# Side-chain replacements in a minibinder against Arthrobacter EthD

The binder covers a helix on the Arthrobacter protein EthD, the loop that follows it and part of a nearby strand, a surface that mixes hydrophobic, polar and acidic side chains.

Target sequence: MDHTYSGVMLVTTTPQAGVDEAEFNAWYDNTHLAEIRERVPGIEAVERFRTQADGQPPRYLAVYRISRPASDILADMQGADLSDATPWFDAGEHPPVITSYDAVR

Starting sequence of the 93-residue minibinder: SEKVKLAIKQEEIAEKVLDAAKNNDEAALRAALSEVKSDEDLKNLINTLKFMLSLGIQFSKEDEDGSYSFDSSPYAGINLKELVAKVREILAQ

The predicted pose of the binder on its target:
Amino acid sequence: MDHTYSGVMLVTTTPQAGVDEAEFNAWYDNTHLAEIRERVPGIEAVERFRTQADGQPPRYLAVYRISRPASDILADMQGADLSDATPWFDAGEHPPVITSYDAVR
Amino acid sequence: SEKVKLAIKQEEIAEKVLDAAKNNDEAALRAALSEVKSDEDLKNLINTLKFMLSLGIQFSKEDEDGSYSFDSSPYAGINLKELVAKVREILAQ
């Protein structure tokens, strides 16, 4: 009877200027995502990608497969007491951007 | 949902705190903090400040394409740890 929600939440980020990308990715995978998946219910999988575009600051995409609407996910992230990402993300010129899509079927 | 509505309200309080801090306006800061009436309210405020400044996201302001971001550039001079300490000091008085 009941249909289970599914969708994706797409998060694009750029490392803060001067941050080593290998260290950024280690922090992202081992600290940031670990905390999110521990503290925020409804995240079924996360895959990460890097732009291949040269001549631009690196841009990373995290694709979250979600079983609750992205607004509920984000509300939980806001309250999750996540570690300070200020040393890692460019929050100024190339800030994080979140976009979400419901599954069509 | 009620969770989303509460989170939006928490961001509104946090934005007032950030504006007061940006302007070095202690009266505005104390006015914004008057809405913080419990230890739970304080925890929510601190988590919200961390979310907005640290992740650069404000989900209460959805862009026209349905995306979320936060322009933190007006707040570049704010040290988050120092702000949290000031907030705790005021609320302890």

The target helix presents Leu74, Ala75, Asp76, Met77 and Gln78, and the loop includes Asp81, Asp84, Thr86 and Phe89. The binder meets them with helices 1 and 3 and several loop residues. All structures and outcomes here are computed predictions, untested at the bench. Each mutant is built from, and compared with, the best design so far, called the incumbent.

1. The prediction is that p.Thr48Phe greatly weakens binding. Binder Thr48, in helix 3, lies against target Gln78 and hydrogen-bonds to it. Phenylalanine removes the hydroxyl and adds a ring that probably does not fit, and the mutant cannot be placed reliably on the target.

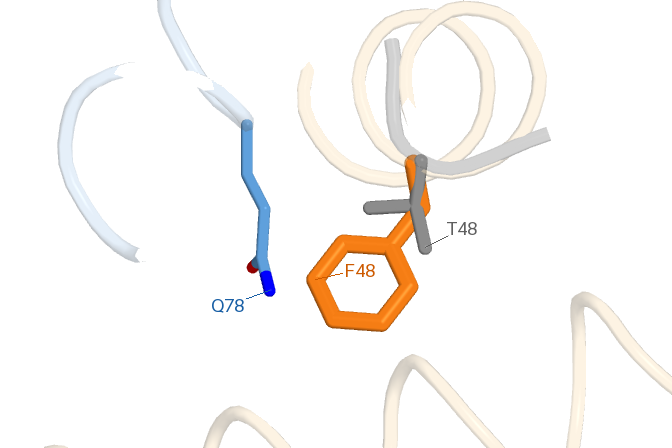
The p.Thr48Phe replacement beside target Gln78, with the old side chain gray, the new one orange and the target blue. In every panel, a dashed line is a polar contact in that particular model; the text follows the consensus of the predictions, so the two can differ.

2. With the incumbent as the baseline, p.Glu11Gln raises predicted affinity and is kept. In binder helix 1, Glu11 rests against target Gln78, whereas Gln11 only grazes it. Elsewhere, binder Phe51 gains target Leu74 and binder Leu80 gains target Asp84 and Thr86, while binder Ser54 and Tyr68 each lose a hydrogen bond. Shedding a negative charge may suit this acidic surface.

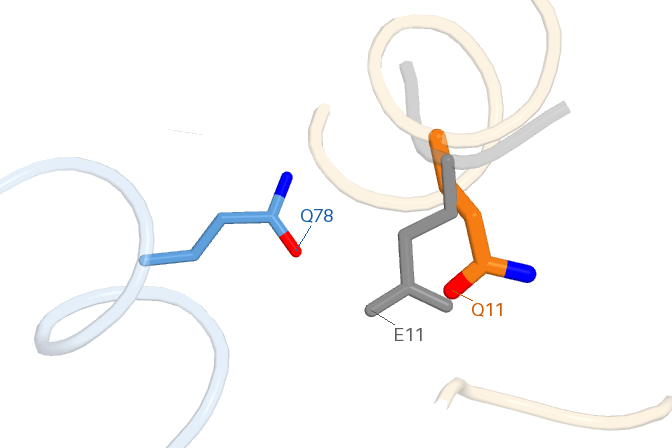
The p.Glu11Gln replacement beside target Gln78.

3. Assessed p.Phe51Tyr. Predicted verdict: a large loss. Binder Phe51, in helix 3, nestles against target Leu74, Met77 and Gln78. With tyrosine, no dependable complex emerges, suggesting that this largely hydrophobic site cannot accommodate an added hydroxyl.

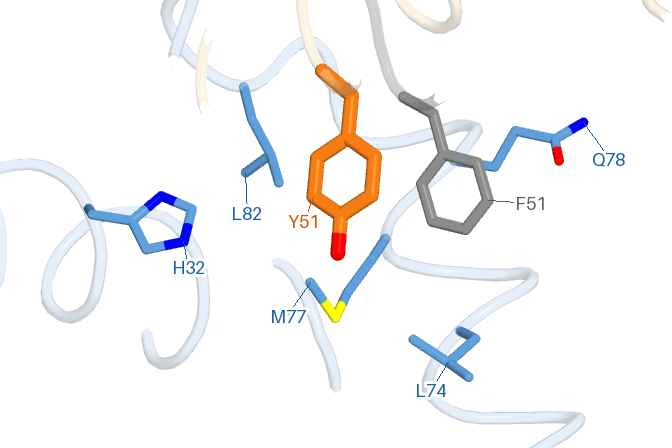
The p.Phe51Tyr mutant overlaid on the earlier pose, with target His32, Leu74, Met77, Gln78 and Leu82.

4. The expectation is that p.Leu80Glu weakens binding sharply. Binder Leu80, in helix 4, touches target Asp84 and Thr86. Glutamate would bring a negative charge beside that aspartate, and repulsion may explain why the mutant finds no convincing position.

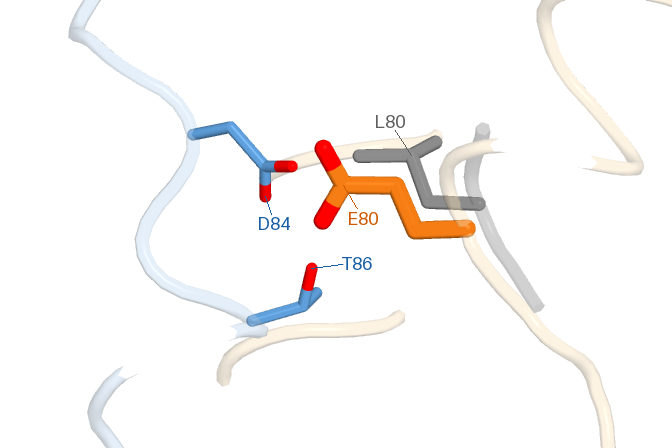
The p.Leu80Glu mutant overlaid on the earlier pose, with target Asp84 and Thr86.

5. Relative to the incumbent, p.Ser54Lys lowers modelled affinity substantially. Binder Ser54, in helix 3, hydrogen-bonds to the backbone of target Ala85. Lysine instead lies along target Asp84 and Thr86 without forming a salt bridge. Binder Tyr68 gains contacts, but binder Lys50 and Leu80 lose some with the target loop, as though the longer side chain displaces its neighbours.

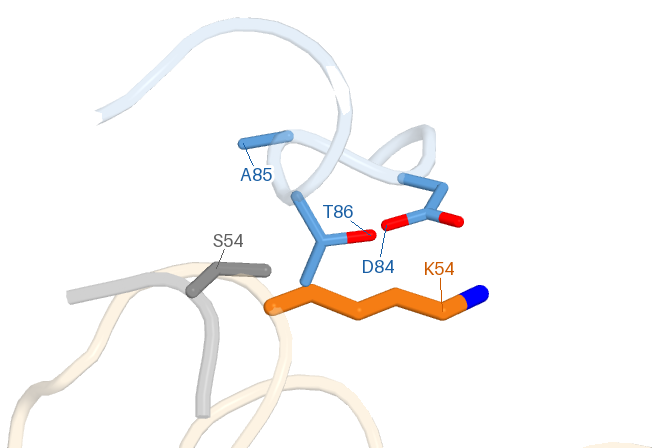
The p.Ser54Lys replacement with target Asp84, Ala85 and Thr86.

6. For p.Lys50Asp, the computed verdict is a large loss. Binder Lys50, in helix 3, makes a salt bridge to target Asp81, hydrogen-bonds to the backbone of target Leu82 and touches target Asp84. Aspartate is probably both too short and wrongly charged for these partners, and the binder's placement becomes uncertain.

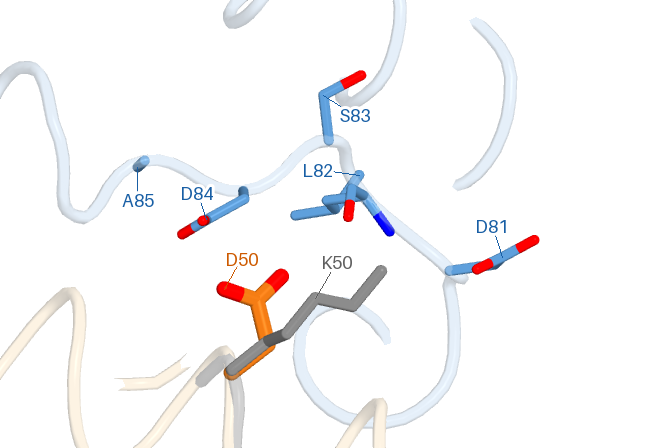
The p.Lys50Asp mutant overlaid on the earlier pose, with target Asp81 through Ala85.

7. The prediction is that p.Leu55His strengthens binding, so it joins Gln11 in the incumbent. Histidine, in binder helix 3, preserves leucine's contact with target Phe89 and adds a hydrogen bond to target His32, although binder Leu80 slips off target Thr86. A polar ring may suit a site offering both aromatic and hydrogen-bonding partners.

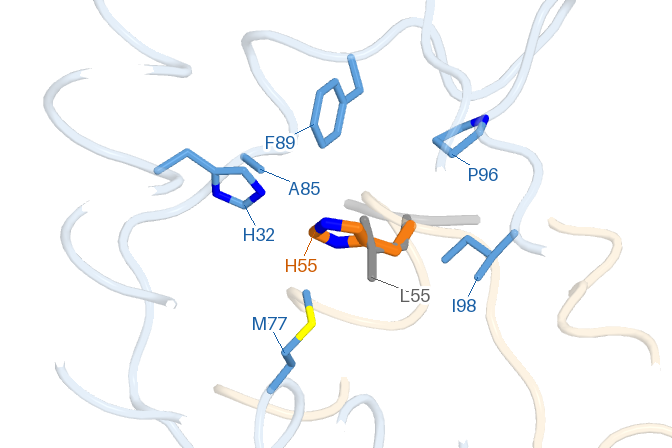
The p.Leu55His replacement with target His32, Met77, Phe89 and their neighbours.

8. Against the incumbent, p.Thr48Tyr lowers predicted affinity steeply. Binder Thr48 still touches and hydrogen-bonds to target Gln78, whereas the mutant has no trustworthy bound arrangement. Tyrosine fares like phenylalanine despite its hydroxyl, which points to bulk as the problem.

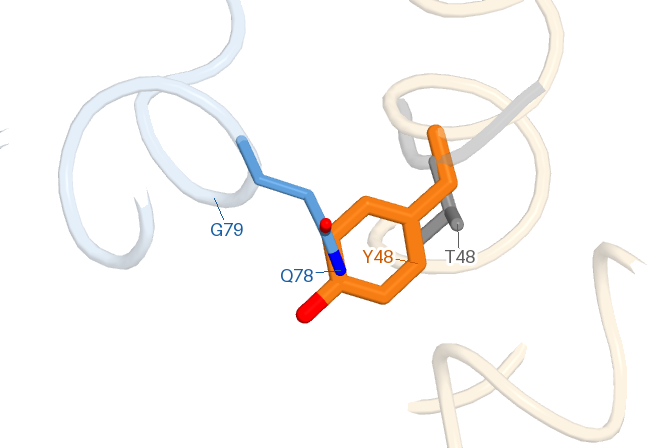
The p.Thr48Tyr mutant overlaid on the earlier pose, with target Gln78 and Gly79.

9. Assessed p.Gln11Ala. Predicted verdict: a loss. In the current incumbent, binder Gln11 hydrogen-bonds to target Gln78, which alanine scarcely reaches. Both residues are neutral, so glutamine seems to offer more than the absence of charge: its length and amide probably count too.

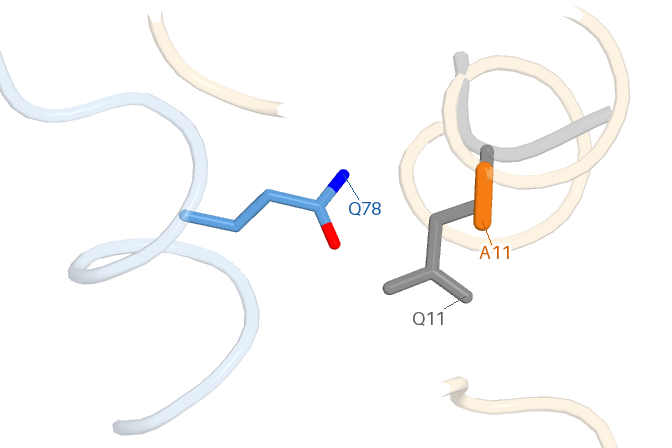
The p.Gln11Ala replacement beside target Gln78.

10. The expectation is that p.Lys3Thr weakens binding severely. Binder Lys3, in helix 1, forms a salt bridge with target Asp76 while sitting near the positive target Arg68. Threonine leaves the binding geometry unresolved, suggesting that the bridge outweighs the nearby repulsion.

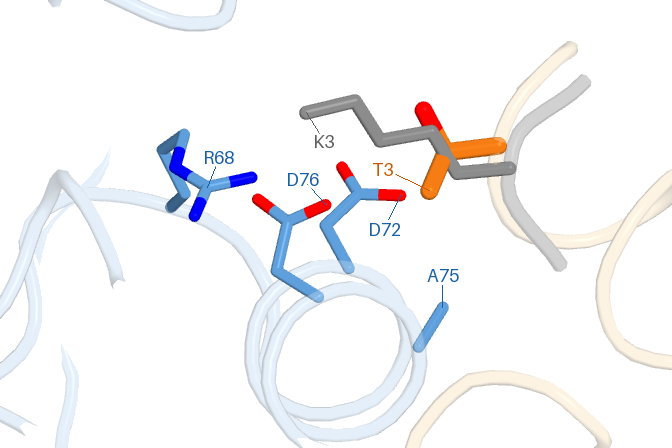
The p.Lys3Thr replacement with target Arg68, Asp72, Ala75 and Asp76.

11. Taking the incumbent as the baseline, p.Asp63Asn raises computed affinity and is carried forward with Gln11 and His55. Neither side chain at this binder loop position contacts the target consistently, though binder Gln11 now settles against target Gln78. Reduced negative charge may help from a distance, but direct contacts do not explain the gain.

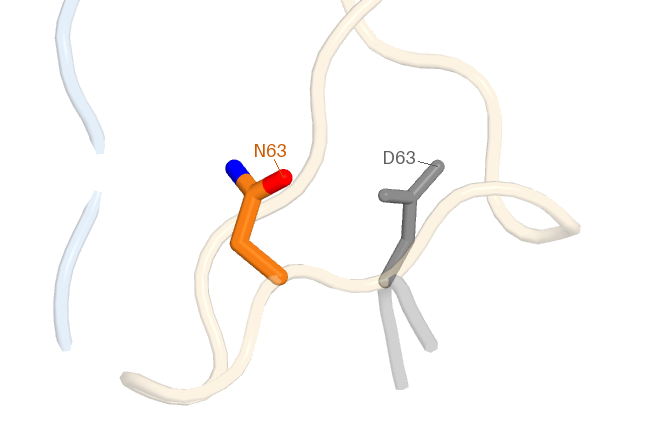
The p.Asp63Asn replacement with the old binder overlaid on the new pose and no target residue close enough to draw.

12. For p.Phe59Ile, the modelled verdict is a large loss. Both side chains, in a binder loop, touch target Leu74 and Ala75. However, binder Phe51 loses target Leu74, even as binder Val4 and Tyr68 gain contacts. The aromatic ring may support this hydrophobic cluster in a way that branched isoleucine cannot.

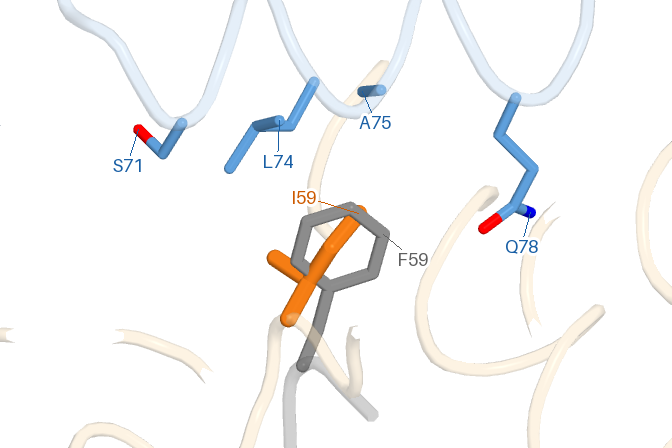
The p.Phe59Ile replacement with target Ser71, Leu74, Ala75 and Gln78.

13. The prediction is that p.Leu80Gln greatly weakens binding. Binder Leu80 now only brushes target Asp84 and Thr86, as does glutamine. Yet binder Lys50 loses target Leu82 and Asp84, and binder Gln11 loses packing against target Gln78. Since neutral glutamine also fares badly, charge alone is unlikely to explain mutant 4; leucine may help hold the binder in shape.

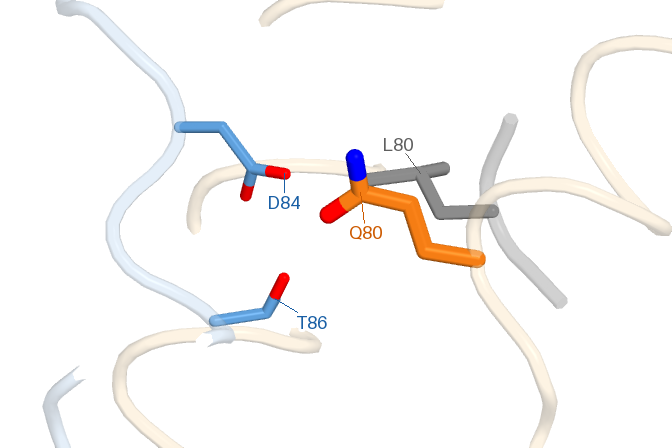
The p.Leu80Gln replacement with target Asp84 and Thr86.

14. Compared with the incumbent, p.His55Phe lowers predicted affinity. Binder His55 now has only target Phe89 as a steady partner, while phenylalanine also reaches target His32 and Met77. Meanwhile, binder Gln11 and Ser54 lose packing against target Gln78 and Thr86, respectively. Histidine's advantage over both leucine and phenylalanine suggests that a compact, polar ring fits better.

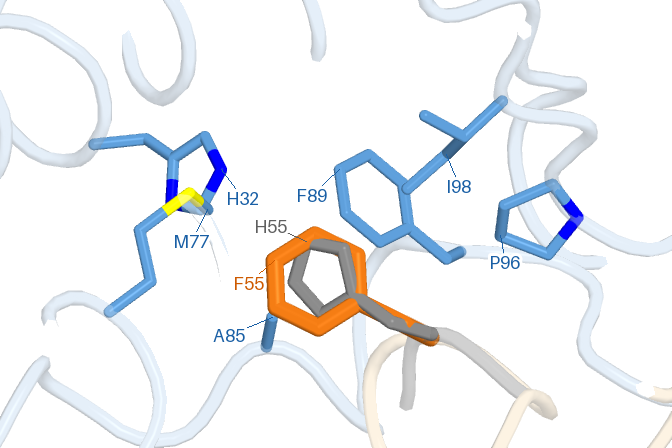
The p.His55Phe replacement with target His32, Met77, Phe89 and their neighbours.

15. Assessed p.Thr48Ser. Predicted verdict: a loss. Serine retains the hydrogen bond to target Gln78 but gives up the packing, presumably supplied by threonine's methyl group. The penalty is milder than for either aromatic replacement.

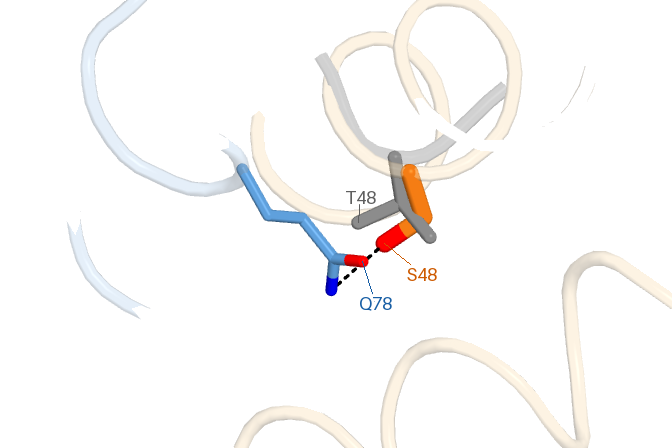
The p.Thr48Ser replacement beside target Gln78.

16. The expectation is that p.Met52Ile weakens binding sharply. Neither residue, in binder helix 3, has a lasting target contact. Binder Lys50 recovers its salt bridge to target Asp81, absent in the incumbent, while binder Gln11 loses packing against target Gln78. These shifts hardly explain so large a loss; a beta-branched side chain may disturb the binder's own packing.

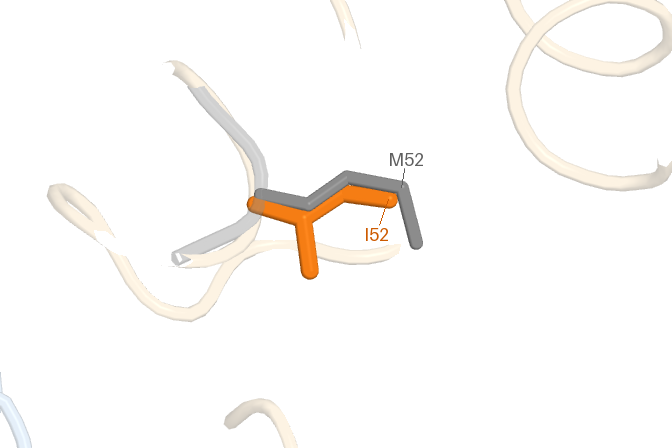
The p.Met52Ile replacement, with no target residue close enough to draw.

The best design overall is mutant 11, carrying p.Glu11Gln/p.Leu55His/p.Asp63Asn. It is predicted to bind far better than the starting design, and its interface is modelled with confidence.

Final sequence: SEKVKLAIKQQEIAEKVLDAAKNNDEAALRAALSEVKSDEDLKNLINTLKFMLSHGIQFSKENEDGSYSFDSSPYAGINLKELVAKVREILAQ

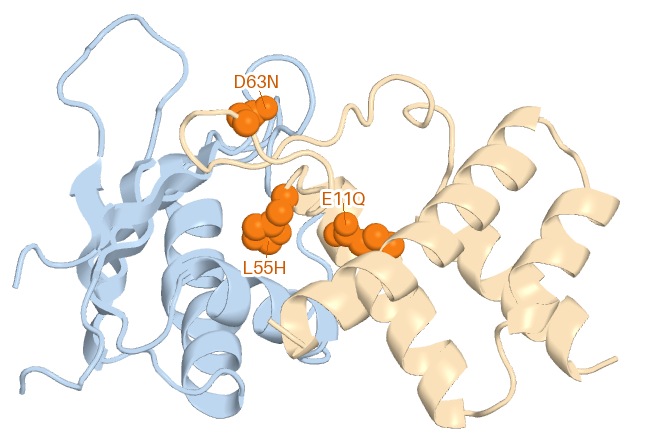
The final complex, with the target pale blue, the binder pale orange and the side chains that differ from the start as orange spheres.

The predictions favor a binder that surrounds target Gln78 with neutral hydrogen-bonding groups: glutamine at binder position 11 and threonine at 48, alongside the unvaried Gln10. They favor phenylalanine at binder positions 51 and 59 over target Leu74, and histidine at 55 against target Phe89. Lysines at binder positions 3 and 50 suit the acidic helix and loop, with a small serine at 54. Binder Met52, Asn63 and Leu80 are preferred despite making little or no direct contact.

The changes to avoid in the binder, on these predictions, are aromatic bulk or a lost methyl at 48, a hydroxyl on the ring at 51, lysine at 54, isoleucine at 52 or 59, polar side chains at 80, and negative charge facing the target's aspartates.